# Designing a minibinder against BadR

Our target is the transcriptional activatory protein BadR, from Hyphomicrobiales.

Target sequence: MTDNAESESRDENGSALYAFFNEIGIINQLFSTAFRRALPDGMTSAQFTVLNHFARLGGERTPAQLAASFQVTKGAITNTLQKLEEKGYVAIATDPKDRRSKIVTVTDKGLAKREETLAATTPALAQVVEELDVSEIKAALPFLQRVRVHLDKARDEIDFADL

Starting binder: SDEEEKEILRERIEFFQEKQAILQRAMRKLQEEGSLSSLRLFLQLMAEYQHLGELIDINEDFIRQ

Predicted starting complex, target first:
């Protein structure tokens, strides 16, 4: 009798954890889709994807590295990079370590444009979330932040797992 | 050509979608079991599922440019 009660309780707790993380994943993907649709005129989703990549990770990339990161063709990346360079958002130079290769960096103008673009999406995104109950969101935030802190700690304890 | 490049991207999208279907089926089985010992595997599969979704969106973006 006790084993059945413990088993059923474990099943309910496990089910709740699976459902919780599954919902978070679905919500994140739905919001990402809405964001991509909210991009203003003059910035394609492909252009924003490149600028955002540099804003997140910094540093230098070759066109081949960018193509591998996004799993697109080098031709598609080259087209986007040329348009970004024409606008002054990226700089493309010969790799000093391999003169057959190009090095791509984001410019200060490109980073500023990314920030401007994020701000410009706010009105459309506000419409998407208009029906949400903000009081419920505020009530949930402390719990979500505790989950984030816990997962951050667990990841840091596992990051040495290059072992 | 431009159309040949776009067709390659469409084939990649189909490949990512097929992988998502496999992952989704595995995730459903783990969720139905509800075992805490399998939760890490579920989260790893979900992370890969979401990453594939991002790659699909990115490839669609590059097709549309």
């Amino acid at each position: 009798m006790t084993d059945n009660a413990e088993s059923e309780s474990r099943d309910e707790n496990g089910s709740a954890l699976y459902a919780f993380f599954n919902e978070i994943g679905i919500i994140n993907q739905l919001f990402s889709t809405a964001f991509r649709r909210a991009l203003p005129d003059g910035m394609t989703s492909a252009q924003f994807t490149v600028l955002n990549h540099f804003a997140r990770l910094g540093g230098e990339r070759t066109p081949a590295q960018l193509a591998a990161s996004f799993q697109v063709t080098k031709g598609a990346i080259t087209n986007t990079l040329q348009k970004l360079e024409e606008k002054g958002y990226v700089a493309i130079a010969t790799d000093p370590k391999d003169r057959r290769s190009k090095i791509v960096t984001v410019t200060d103008k490109g980073l500023a444009k990314r920030e401007e673009t994020l701000a410009a999406t706010t009105p459309a995104l506000a419409q998407v979330v208009e029906e949400l109950d903000v009081s419920e969101i505020k009530a949930a935030l402390p719990f979500l932040q505790r989950v984030r802190v816990h997962l951050d700690k667990a990841r840091d304890e596992i990051d040495f797992a290059d072992l | 050509s431009d159309e040949e490049e776009k067709e390659i991207l469409r084939e990649r999208i189909e490949f990512f979608q097929e992988k998502q279907a496999i992952l989704q089926r595995a995730m459903r089985k783990l969720q139905e079991e509800g075992s805490l010992s399998s939760l890490r595997l579920f989260l790893q599969l979900m992370a890969e599922y979401q990453h594939l979704g991002e790659l699909i969106d990115i490839n669609e973006d590059f097709i549309r440019q």

Every structure and binding effect we discuss is computed, not measured.

## Q44K/N59Q

We begin in the binder's second helix, where Q44 has no lasting contact and N59 hydrogen-bonds to the backbone of target Q71. Q44K/N59Q is predicted to favor binding, and this design becomes the parent.

K44 only grazes target I158, while Q59 bonds to the backbone of both F70 and Q71. The longer amide's reach may explain the gain, but the two mutations are not tested apart.

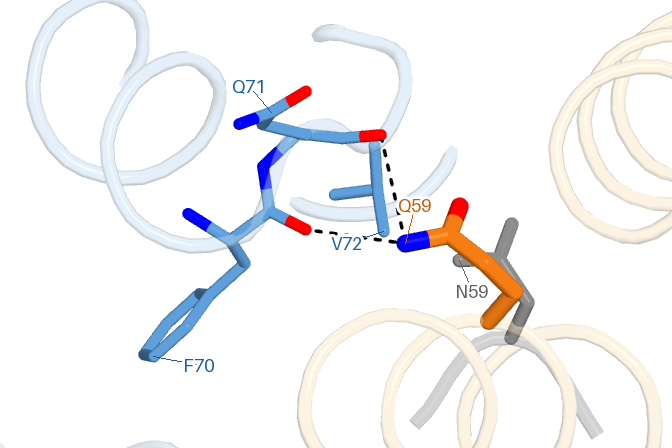
N59Q beside target F70, Q71 and V72, with the old side chain gray, the new one orange and target residues blue. Throughout, dashed lines are the polar contacts of just the one model drawn; the text follows the consensus of the predictions, so the two can differ.

## L36I

Binder L36, at the start of helix 2, rests against target G14. Following L36I, the binder is expected to bind about as tightly as the parent, which we keep.

Isoleucine touches target L17 as well as G14. This spot seems to accept either hydrophobic shape.

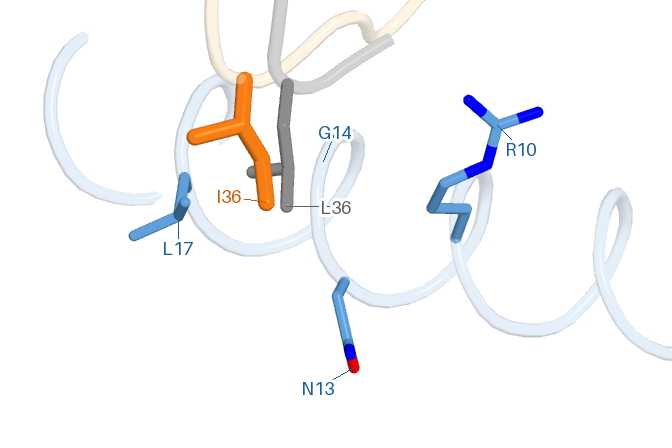
L36I with target R10, N13, G14 and L17.

## E5D

In helix 1, binder E5 lies against target T73 and hydrogen-bonds to it. The E5D variant is a stronger predicted binder and takes over as parent.

D5 makes the same contacts, so they alone do not explain the gain. Perhaps the shorter side chain gives up less freedom to form the bond.

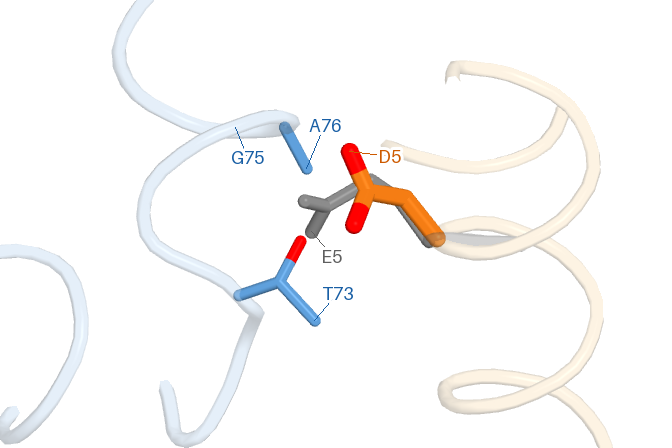
E5D with target T73, G75 and A76.

## F16Q/G34H/Q59V

Binder F16, in helix 1, leans on target Q71. G34, in the loop, skims target G14 and Y18, and Q59 bonds to the backbone of F70 and Q71. F16Q/G34H/Q59V strongly disfavors binding in the prediction, and the parent stands.

No reliable complex emerges, so we cannot read new contacts. Valine cannot make glutamine's side-chain hydrogen bonds, but losing the aromatic ring or the flexible glycine could also matter.

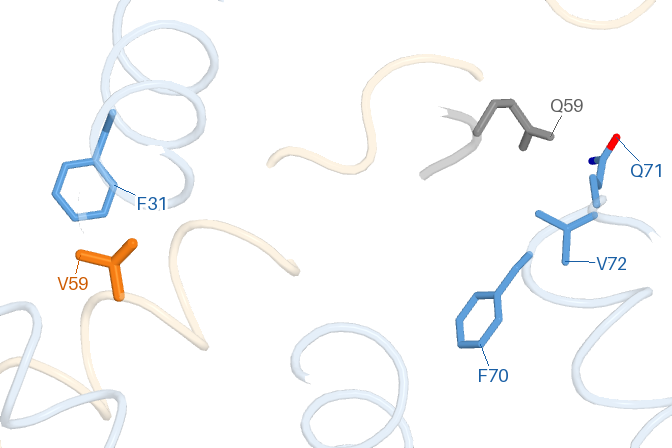
Q59V laid onto the parent's pose, with target F31, F70, Q71 and V72.

## D61E

Late in helix 2, binder D61 forms a salt bridge with target R36, hydrogen-bonds to T49 and sits against S45 and A46. Following D61E, the binder should bind much as before, by prediction, so we keep aspartate.

E61 loses the salt bridge but holds the other contacts, and binder K44 now meets target L163. That bridge may be dispensable, or its loss may be offset.

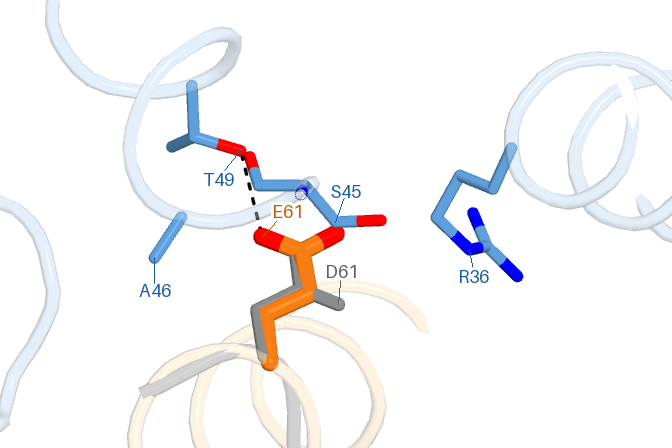
D61E with target R36, S45, A46 and T49.

## F62Y/R64Y

Binder F62 nestles among target A46, F70, V72, A76, I77 and T80, while nearby R64 just brushes S45. Set against the parent, F62Y/R64Y is a weaker predicted binder, and we drop it.

Y62 loses F70 and T80, and Y64 finds no stable partner. Binder D61 also loses its bond to T49, and Q65 leaves target A46. A hydroxyl may fit poorly in this largely nonpolar pocket, though R64Y could contribute.

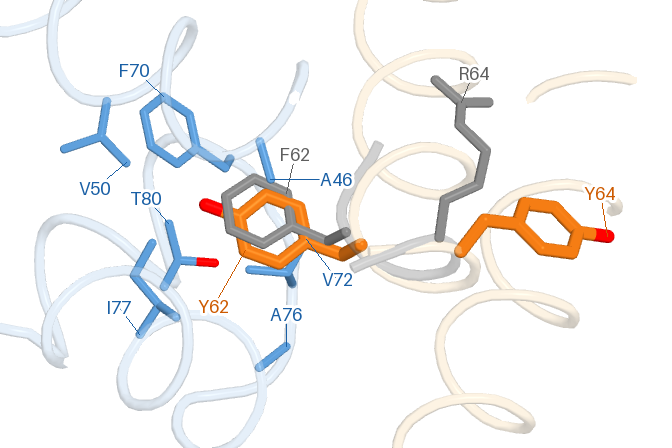
F62Y/R64Y with target A46, V50, F70, V72, A76, I77 and T80.

## L9T/D61N/F62N

Binder L9, in helix 1, touches target V72. D61 pairs with target R36, and F62 fills the pocket we just saw. L9T/D61N/F62N heavily disfavors predicted binding and is discarded.

The model cannot place this binder with confidence. Shrinking two hydrophobic residues into polar ones and removing a charge probably strips away too much, although we cannot apportion the blame.

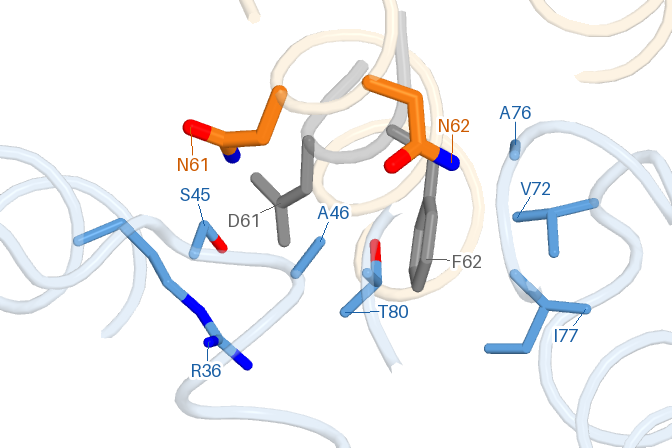
F62N and D61N with target R36, S45, A46, V72, A76, I77 and T80.

## R40I/F62Y

Binder R40, in helix 2, contacts L163 at the target's C-terminus, and F62 occupies its pocket. Following R40I/F62Y, the binder is expected to bind far less tightly, so the parent stays.

I40 only grazes target I158, and Y62 retains just A46, A76 and T80. Binder L30 gains a backbone bond to target Y18, but D5 loses its bond to T73, and D61 its links to R36 and T49. Both tyrosine designs disturb D61, which suggests a poor fit at 62, though F62Y is never tested alone.

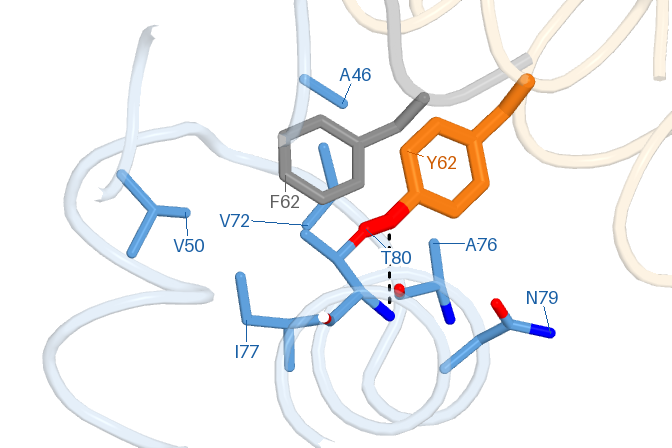
F62Y with target A46, V50, V72, A76, I77, N79 and T80.

## S38G/L39F/D57N

Early in helix 2, binder S38 lightly touches target Y18, while L39 lies against L17 and Y18 and bonds to Y18 through its backbone. Farther along, D57 rests on target R36. The S38G/L39F/D57N variant is a stronger predicted binder and becomes the parent.

G38 makes a backbone hydrogen bond to Y18, and F39 adds target F21 to leucine's contacts. N57 stays on R36, which gains a salt bridge with binder E54. A larger ring plausibly suits this aromatic patch, but any of the three mutations may help.

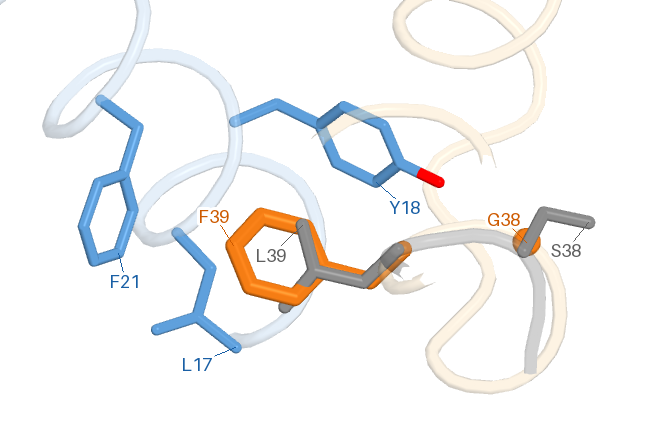
L39F and S38G with target L17, Y18 and F21.

## L23I/L36I

Binder L23, in helix 1, has no persistent target contact, and L36 now only skims target G14 and L17. L23I/L36I has a neutral predicted influence on binding, and we keep both leucines.

The isoleucines reproduce that picture, as we might expect of conservative swaps at or beyond the interface's edge.

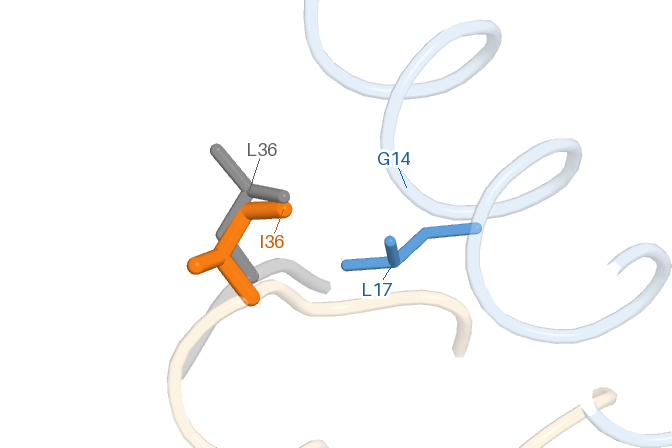
L36I with target G14 and L17.

## R12K

Binder R12, in helix 1, hydrogen-bonds to the backbone of target Q71. Following R12K, the binder is predicted to hold on about as tightly, and arginine stays.

K12 rests against Q71 without the bond. A long, positively charged side chain may be enough here.

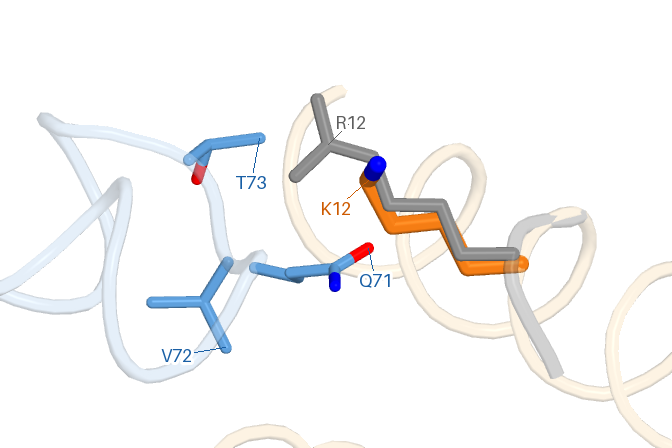
R12K with target Q71, V72 and T73.

## A47G/E48Q

Binder A47 and E48 sit midway along helix 2, neither in regular contact with the target. The A47G/E48Q variant is an equivalent binder in the model, and we leave it behind.

The new residues find no partners either, which probably explains the indifference.

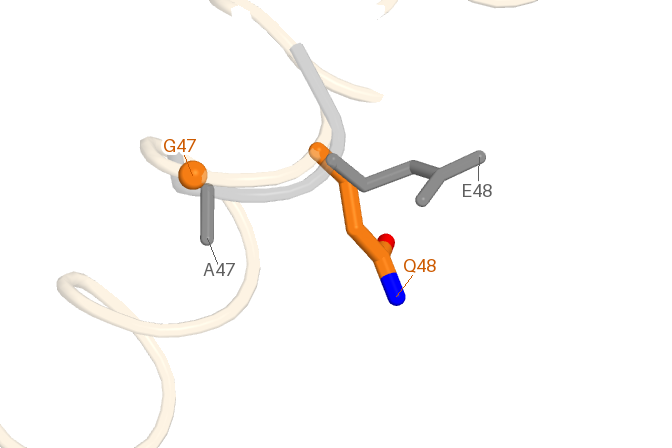
E48Q and A47G, with no target residue close enough to draw.

## K19R/S35E/L36I

Binder K19, in helix 1, has no stable partner. S35, in the loop, bonds through its backbone to target Y18, and L36 brushes G14 and L17. K19R/S35E/L36I is neutral for predicted binding, so the parent is unchanged.

The contacts are unchanged too. A bond made by the backbone can survive a new side chain, as it does with E35.

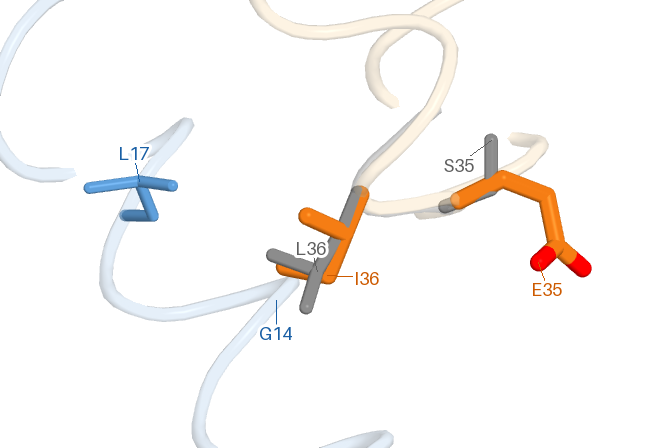
S35E and L36I with target G14 and L17.

## A26P/S35E

Binder A26, in helix 1, makes no consistent target contact, and S35 has its backbone bond to target Y18. Following A26P/S35E, the binder is expected to bind more tightly, and we adopt both mutations.

P26 has no partner and E35 keeps the same bond, so the contacts offer no explanation. S35E just appeared in a neutral design, which hints that proline reshapes the helix usefully. Since proline usually disrupts helices and is not tested alone, we should be cautious.

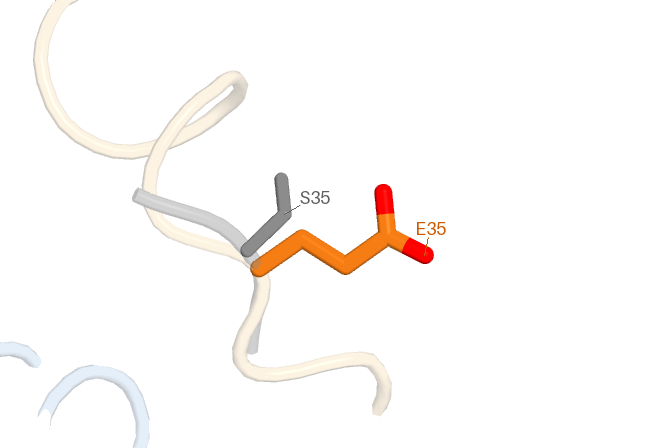
S35E, with no target residue close enough to draw.

## R12Y/Q50L

Binder R12 lies along target Q71 and bonds to the backbone of Q71 and V72. Q50, in helix 2, lightly touches target G25, N28 and Q29. The R12Y/Q50L variant is a far weaker predicted binder, and we reject it.

There is no trustworthy pose to inspect. Tyrosine lacks the charge and flexibility that arginine and lysine share, and leucine puts a greasy group near target amides. Either could be responsible.

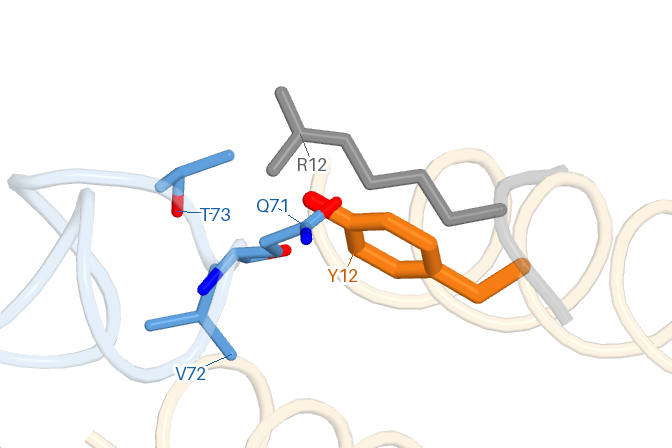
R12Y laid onto the parent's pose, with target Q71, V72 and T73.

## Q50N

Now we change only binder Q50, with its glancing contacts to target G25, N28 and Q29. Q50N has a neutral influence on computed binding, and glutamine remains.

N50 grazes only G25. The lost contacts apparently add little, at least while the residue stays polar.

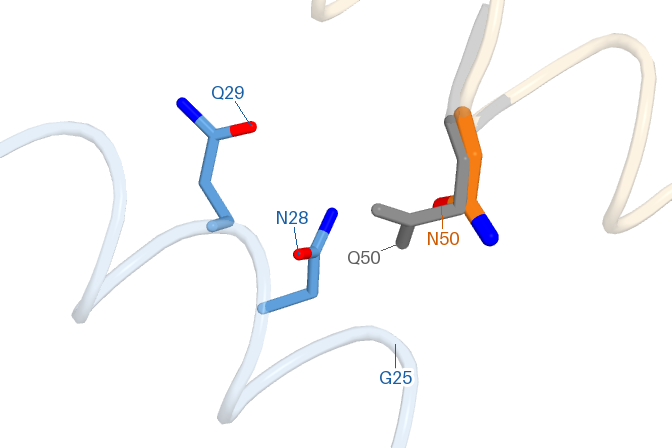
Q50N with target G25, N28 and Q29.

## L9E/L30M/D61E

In helix 1, binder L9 touches target V72 and L30 touches Y18. In helix 2, D61 pairs with target R36 and bonds to S45 and T49. Following L9E/L30M/D61E, the binder is predicted to bind much less tightly, so we keep the parent.

E9 trades V72 for hydrogen bonds to T73, while binder D5 loses its own T73 bond and its contact with G75. M30 stays on Y18, E61 keeps the salt bridge but not the S45 bond, and binder M46 leaves target N22. D61E was neutral in an earlier parent, so suspicion falls on E9, which may displace D5, though M30 is not cleared.

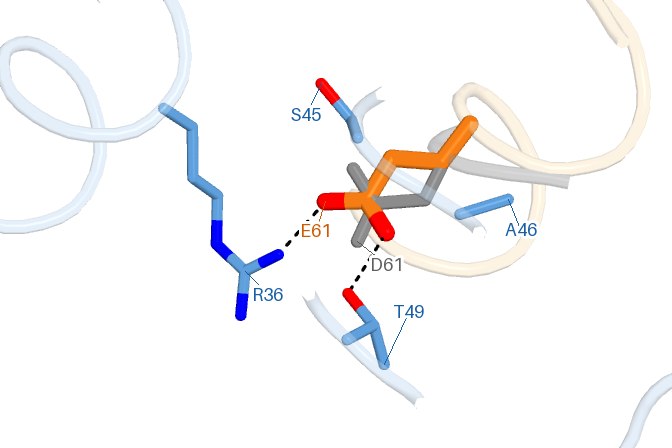
D61E with target R36, S45, A46 and T49.

## D5V

Binder D5 hydrogen-bonds to target T73 and lies against T73 and G75. Set against the parent, D5V is a weaker predicted binder and is not kept.

V5 touches target A76 instead, and binder R12 gains contact with V72. Valine cannot accept the hydrogen bond that both acids make, and the new packing apparently does not compensate.

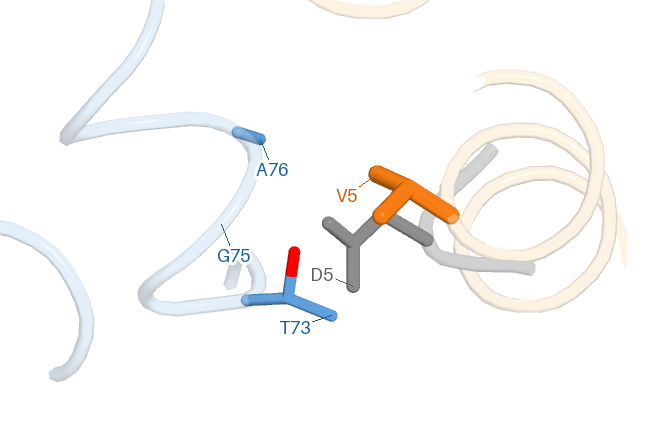
D5V with target T73, G75 and A76.

## What BadR wants from a binder

Our best design carries E5D/A26P/S35E/S38G/L39F/Q44K/D57N/N59Q and is predicted to bind far better than the start, with a confidently modelled interface.

Final binder: SDEEDKEILRERIEFFQEKQAILQRPMRKLQEEGELSGFRLFLKLMAEYQHLGELINIQEDFIRQ

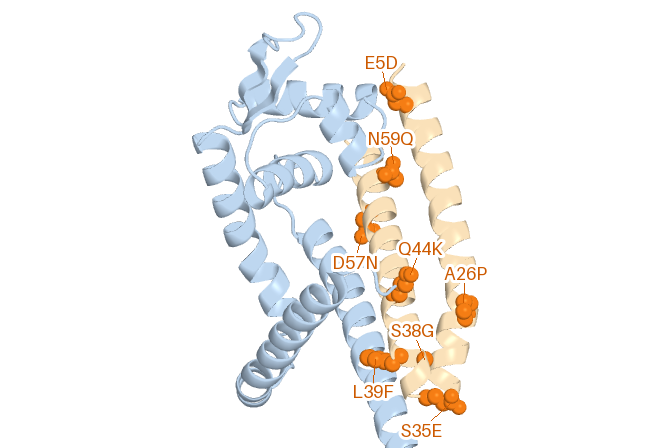
The final complex, with the target pale blue, the binder pale orange and the mutated side chains as orange spheres.

The predictions favor two hydrophobic anchors. Binder F62 fills the pocket formed by target A46, F70, V72, A76, I77 and T80. Binder F39, helped by L30, F42 and L43, covers target L17, Y18 and F21, while the backbones of binder residues 35, 38 and 39 bond to Y18.

Along the target's F70 to T73 stretch, they favor a short acid at binder position 5, arginine or lysine at 12, and glutamine at 59, with L9 and F16 supplying packing. Near target R36 and T49, binder position 61 takes either acid, with E54 adding a salt bridge. Positions 23, 36, 47, 48 and 50 tolerate the modest swaps we have seen.

The clearest thing to avoid is trading the acid at 5 for valine. Designs with polar residues at 9, tyrosine or asparagine at 62, tyrosine at 12 or valine at 59 also lose predicted affinity, but each carries other mutations, so those warnings are provisional.